Mutations in a nanobody modelled against a Leptotrichia hongkongensis deoxyribonuclease

The nanobody covered a surface made up of the target's N-terminal tail, the helix following it, and neighbouring loops bearing hydrophobic and acidic side chains. The target was a type I site-specific deoxyribonuclease from Leptotrichia hongkongensis, possibly a single domain of it. All structures and outcomes here were computed predictions, not laboratory measurements.

Target sequence: MFTQLNERDVETYIDNELKNLKWNDNPQDMNECNVYKQRVKTTKQKNKLKGKKPDYVLYKEKTDEPLAVIEAKRPFENLEKAQSQAMNYAEKINAPIVFVTDGIYTKTHHMKKQKPLYLNGEEVDELLSHSTLLNFLNDNIYNTQDKRVITSRQ

Starting nanobody: QVQLQESGGGLVQAGGSLRLSCAASGSVFKIRLMGWYRQAPGKQRELVAAIFPGNVPLYANSVKGRFTISRDNAANTVYLQMNSLKPEDTAVYYCNVIILGPSRELAEYWGQGTQVTVSS

Computed backbone of the complex, before any changes:
């Protein structure tokens, strides 16, 4: 019964996983930092959010271009509300990918395709590196095949 | 139809060490979260340590620096190395795991508990 875990514990998991995936979350590294926590990079993006603060925004290296929004939730909470909230943020700042995670399960959503990310026919259930996200956005490899949609079966 | 087997408890003098193990068997697909709880007589069960996917550990403040959690994914086993044990660490220790099934369903499993007793 991991009900004593809270959202900050999940954020600790996210922080460490992003480092393992080689994202740069060091705010002192102004040119290379591409992980923004509880904030966005530009004033235009901040104005579009009207004071709302995504848990995380991931940026394309050395640009102001958002790649993804991440929202954290406590384990065992319904992720649907968090996903809707993250999709709202992503729409406002034109971030193409959404992640929602409780440290146990990670849901993905491609804002343009309106479906999860798939790799090798399997739904992606983890956070992704900068290079892997770019491959998905450039429609490289298996991320354009949804086997469940293609077969039209249950 | 997942079973947890705990081992490694016992009696030890203060300052000593014990290593707890918990092996999961059965219809195990993906183990996502593993950890240890403890319950002393007359107290509520409390989280001791947990380990997230990607081997990210989390510890209760009372055990930080003394306990180390680790996992062996090939053996579906979680370990708790308990060093510098104190009498207040005396409790029944329970293994807890969260498993993600092939249809993406989550299931929680508990061990039966193993007694740890630290004498002064």
């Amino acid at each position: 019964m991991f009900t004593q875990l809270n959202e900050r514990d999940v954020e600790t998991y996210i922080d460490n996983e992003l480092k393992n995936l080689k994202w740069n979350d060091n705010p002192q590294d102004m040119n290379e930092c591409n992980v923004y926590k509880q904030r966005v990079k530009t004033t235009k993006q901040k104005n579009k959010l009207k004071g709302k603060k995504p848990d995380y925004v991931l940026y394309k290296e050395k640009t102001d271009e958002p790649l993804a929004v991440i929202e954290a939730k406590r384990p065992f909470e319904n992720l649907e509300k968090a996903q809707s909230q993250a999709m709202n943020y992503a729409e406002k700042i034109n971030a193409p990918i959404v992640f929602v995670t409780d440290g146990i399960y990670t849901k993905t959503h491609h804002m343009k395709k309106q479906k999860p990310l798939y790799l090798n026919g399997e739904e992606v259930d983890e956070l992704l590196s900068h290079s892997t996200l770019l491959n998905f956005l450039n429609d490289n490899i298996y991320n354009t095949q949804d086997k469940r949609v293609i077969t039209s079966r249950q | 139809q997942v079973q947890l087997q705990e081992s490694g408890g016992g009696l030890v003098q203060a300052g000593g060490s014990l290593r707890l193990s918990c092996a999961a068997s059965g219809s195990v697909f993906k183990i996502r979260l593993m950890g240890w709880y403890r319950q002393a007589p007359g107290k509520q069960r409390e989280l001791v340590a947990a380990i997230f996917p990607g081997n990210v550990p989390l510890y209760a403040n009372s055990v930080k620096g003394r306990f180390t959690i680790s996992r062996d994914n090939a053996a579906n086993t979680v370990y708790l190395q308990m060093n510098s044990l104190k009498p207040e660490d005396t409790a029944v220790y329970y293994c807890n795991v969260i498993i993600l099934g092939p249809s993406r369903e989550l299931a929680e499993y508990w061990g039966q508990g193993t007694q740890v007793t630290v004498s002064s």

Numbering is sequential along each chain, with no antibody scheme. All mutations were in the binder. Each round was built on and compared with the working design, the best obtained up to that point.

Round 1 introduced V97Y in CDR3, where valine had only grazed target F2. Predicted affinity held steady, and the mutation was not kept. Tyrosine made no lasting contact, suggesting that this side chain contributed little to the interface.

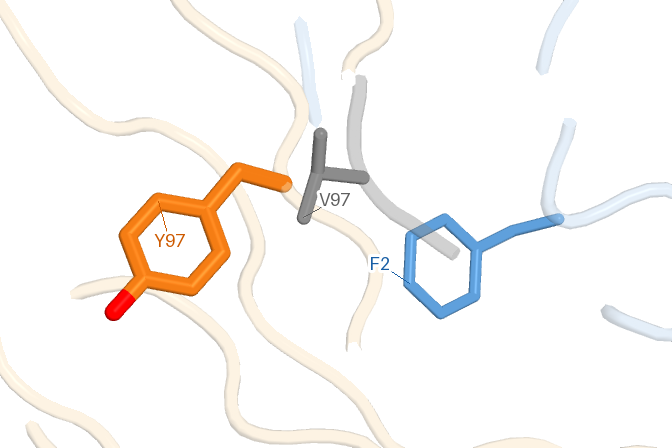
V97Y beside target F2, with the old side chain gray, the new one orange and target residues blue. Throughout, dashed lines are the polar contacts of just the one model drawn; the description keeps to bonds found in a majority of the models.

Round 2 made F52L in CDR2, where phenylalanine had rested against target Y13 and G103. The prediction was strongly favorable, and this became the working design. Leucine packed against target L5 and Y13, and the pose shifted, bringing binder Y37 and N96 onto target T3. The smaller side chain may have let the nanobody seat itself better.

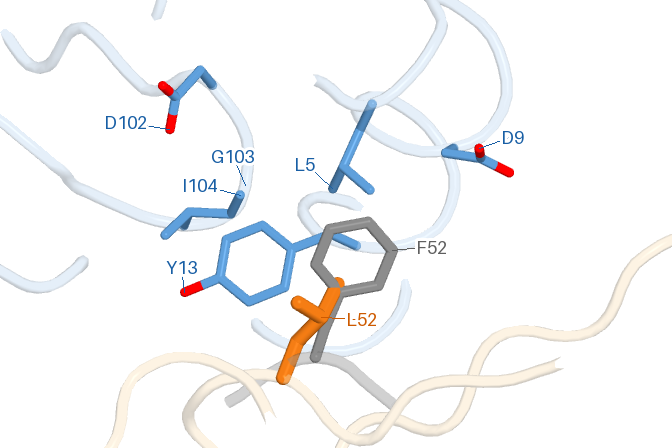
F52L with target L5, Y13 and G103.

Round 3 tested L58V in CDR2, where leucine lay against target L5, D9 and T12. The modelled binder likely bound far more loosely, and the mutation was dropped. Valine kept L5 and D9 but lost T12, probably because it was too short to span the patch.

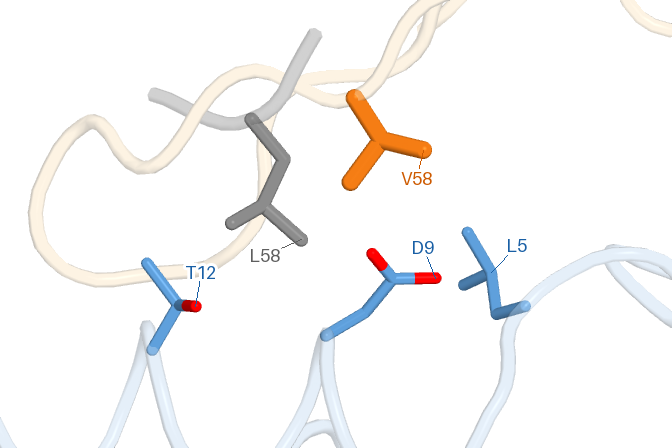
L58V with target L5, D9 and T12.

Round 4 made V56P in CDR2, replacing a valine that touched target Y13 and N16. Predicted affinity fell sharply, and valine was retained. No reliable pose emerged; proline may have distorted the loop by restricting its backbone.

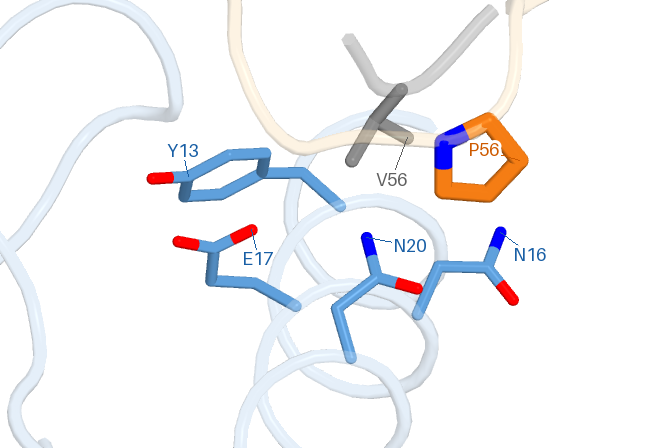
V56P laid onto the earlier pose, near target Y13 and N16.

Round 5 combined L52F and P53W in CDR2. Both original residues touched target Y13, and leucine also reached L5. The pair was predicted to be detrimental and was discarded. The pose shifted, phenylalanine returned to target Y13 and G103, and tryptophan found no stable partner. Undoing F52L could itself explain the decline, leaving tryptophan's effect uncertain.

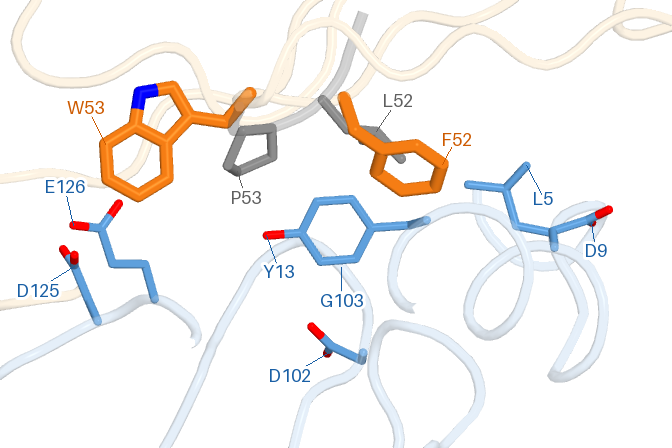
L52F and P53W with target L5, Y13 and G103.

Round 6 tried L58Y, again replacing the leucine on target L5, D9 and T12. Looser binding was expected, and leucine stayed. Tyrosine lay against target Q4 and L5 in a shifted pose, and binder R32 lost its salt bridge to target D125. The ring was probably too bulky for leucine's place against the helix.

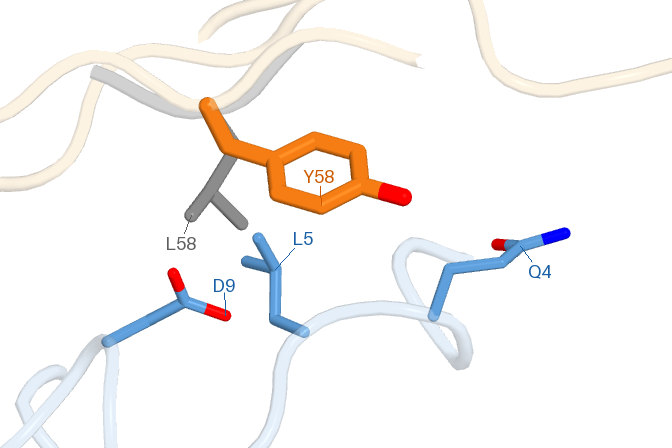
L58Y with target Q4, L5 and D9, the old binder laid onto the new pose.

Round 7 paired F29S in CDR1 with I99V in CDR3, neither original residue having consistently touched the target. Computed affinity dropped steeply, and neither mutation was kept. The variant could not be placed with confidence. Contacts did not explain this, although either residue might have supported the binder's loops.

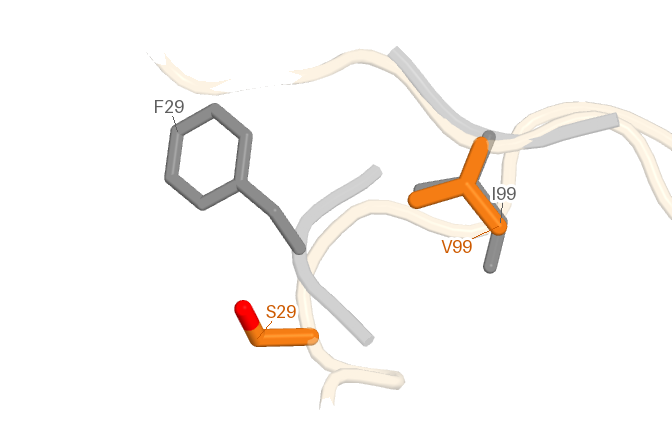
F29S and I99V laid onto the earlier pose, with no target residue close enough to draw.

Round 8 combined R32P in CDR1 with R104L in CDR3. Both arginines formed salt bridges with target D125. R32 also hydrogen-bonded to the backbone of target I104 and D125, while R104 paired with target E123 and hydrogen-bonded to Y105. The prediction was strongly unfavorable, and both arginines were retained. No dependable pose was found. Removing two positive charges from an acidic patch was a plausible cause, as was proline's backbone constraint, but the mutations were not tested separately.

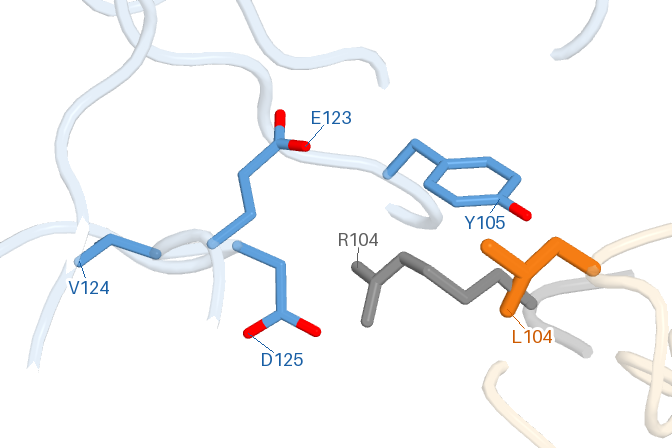
R104L with target Y105, E123 and D125.

Round 9 made V56I, replacing the valine against target Y13 and N16. The modelled binder likely bound more tightly and became the working design. Isoleucine preserved both contacts and added target E17, its extra carbon apparently extending the packing along the helix.

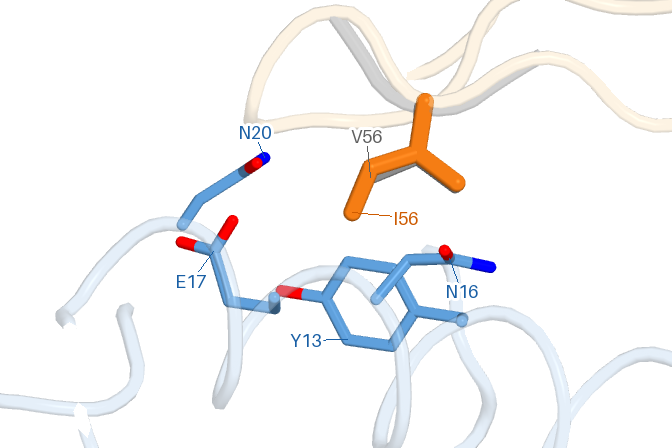
V56I with target Y13, N16 and E17.

Round 10 introduced P53Y, where proline had packed against target Y13. Predicted affinity went down substantially, and proline stayed. Tyrosine gained packing and a hydrogen bond with target E126 but left Y13. The new bond evidently did not compensate for losing proline's fit or its influence on loop shape.

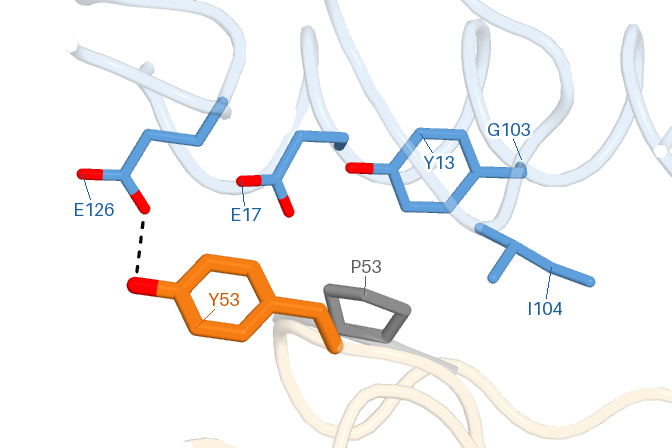
P53Y with target Y13 and E126.

Round 11 tested G54Y in CDR2, where the glycine backbone hydrogen-bonded to target N20. The mutation was computed to be highly detrimental and was set aside. The pose became uncertain, perhaps because the loop needed glycine's flexibility or lacked room for a ring.

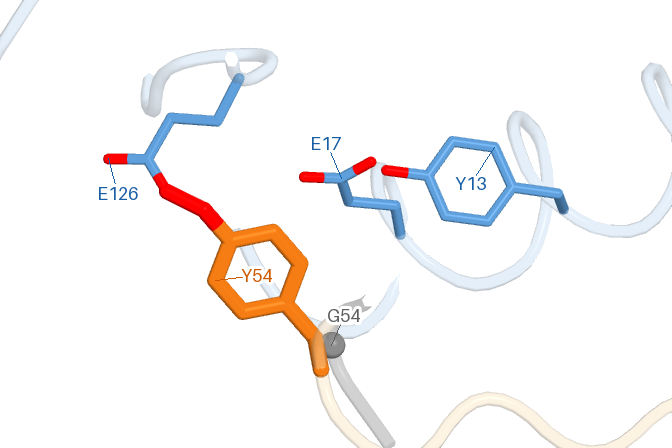
G54Y near target Y13, E17 and E126.

Round 12 paired L106F and E108L in CDR3. Both original residues touched target F2, and glutamate hydrogen-bonded to the side chain and backbone of target T3. Much looser binding was predicted, and the pair was discarded. Phenylalanine moved onto target F76, I104 and Y105, while leucine touched F2 and F76 but could not replace the bonds to T3. That loss may have mattered, though either mutation could have been responsible.

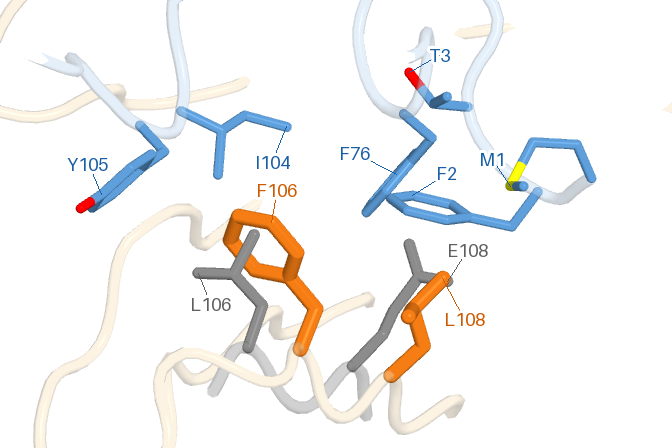
L106F and E108L with target F2, T3, F76, I104 and Y105.

Round 13 made E108H, replacing the same glutamate on target F2 and T3. Predicted affinity was essentially unchanged, and glutamate was retained. Histidine kept the packing and the bond to the T3 backbone, suggesting that neither the negative charge nor the bond to the T3 side chain was essential.

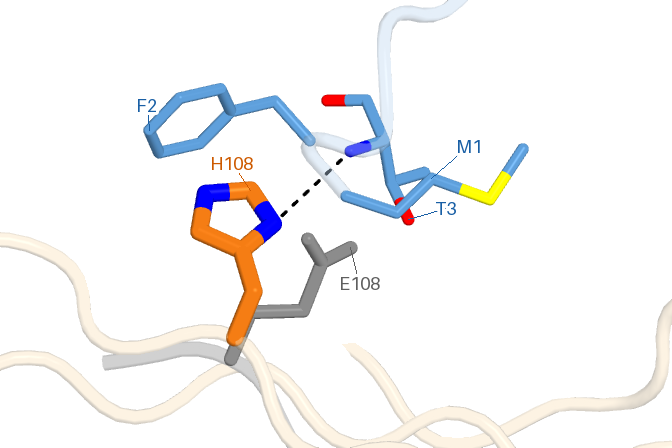
E108H with target M1, F2 and T3.

Round 14 combined F29S, at a position without lasting target contact, with I56V, where isoleucine touched target Y13, N16 and E17. The pair was predicted to be strongly detrimental and was dropped. Valine lost E17, and serine made no stable contact. The decline exceeded what reversing round 9 would suggest, implicating F29S, possibly through lost support for CDR1.

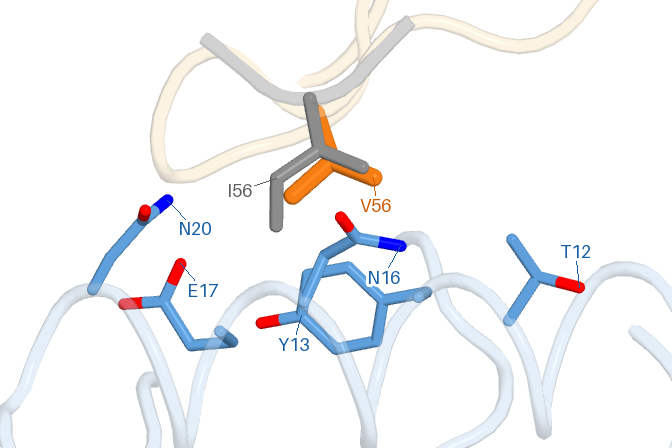
I56V with target Y13, N16 and E17.

Round 15 paired V28L in CDR1, where valine had no regular target contact, with L58I, replacing the leucine on target L5, D9 and T12. Tighter binding was predicted, and this became the working design. L28 remained off the interface and I58 kept the same partners, so the contacts neither explained the gain nor assigned it to one mutation.

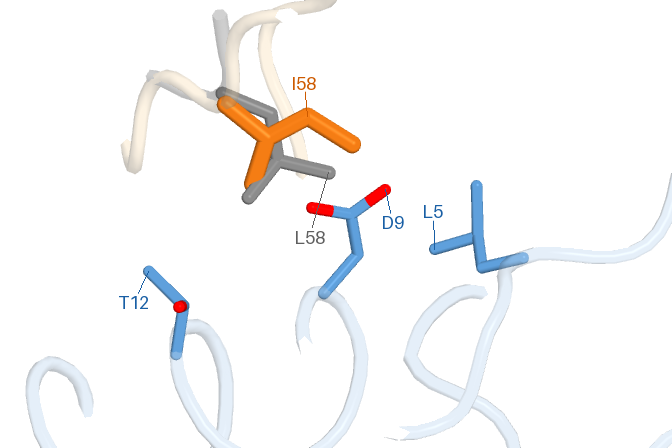
L58I with target L5, D9 and T12.

The best design overall carried V28L, F52L, V56I and L58I. It was predicted to bind far better than the starting nanobody, with a confidently modelled interface.

Final nanobody: QVQLQESGGGLVQAGGSLRLSCAASGSLFKIRLMGWYRQAPGKQRELVAAILPGNIPIYANSVKGRFTISRDNAANTVYLQMNSLKPEDTAVYYCNVIILGPSRELAEYWGQGTQVTVSS

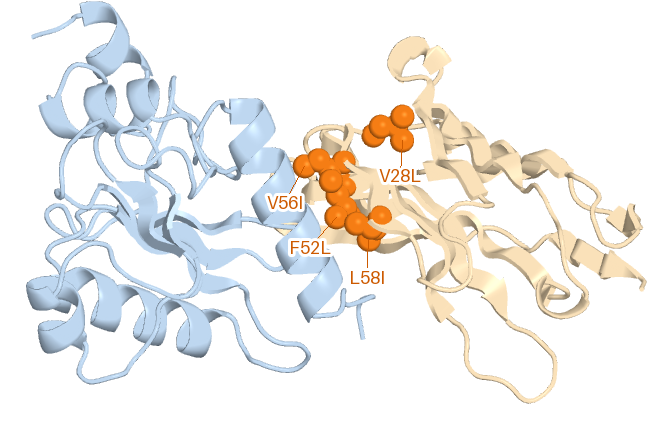
The final complex, with the target pale blue, the binder pale orange and side chains differing from the start as orange spheres.

Against this target, the predictions favored medium-sized aliphatic side chains in CDR2: leucine at 52 against target L5 and Y13, isoleucine at 56 along Y13, N16 and E17, and leucine or isoleucine at 58 across L5, D9 and T12. They also favored keeping binder P53 and G54. The best models placed positive binder residues K30, R32 and R104 against acidic target E122, E123 and D125, and hydrophobic binder residues L33, I98, L100 and L106 over target F2, I104 and Y105. At binder position 108, glutamate and histidine both supplied a hydrogen bond to the target T3 backbone. The predictions argued against aromatic rings at binder positions 52, 53, 54 and 58, proline at 56, valine at 58, removing both arginines together, and replacing F29 with serine, even though that residue lay outside the interface.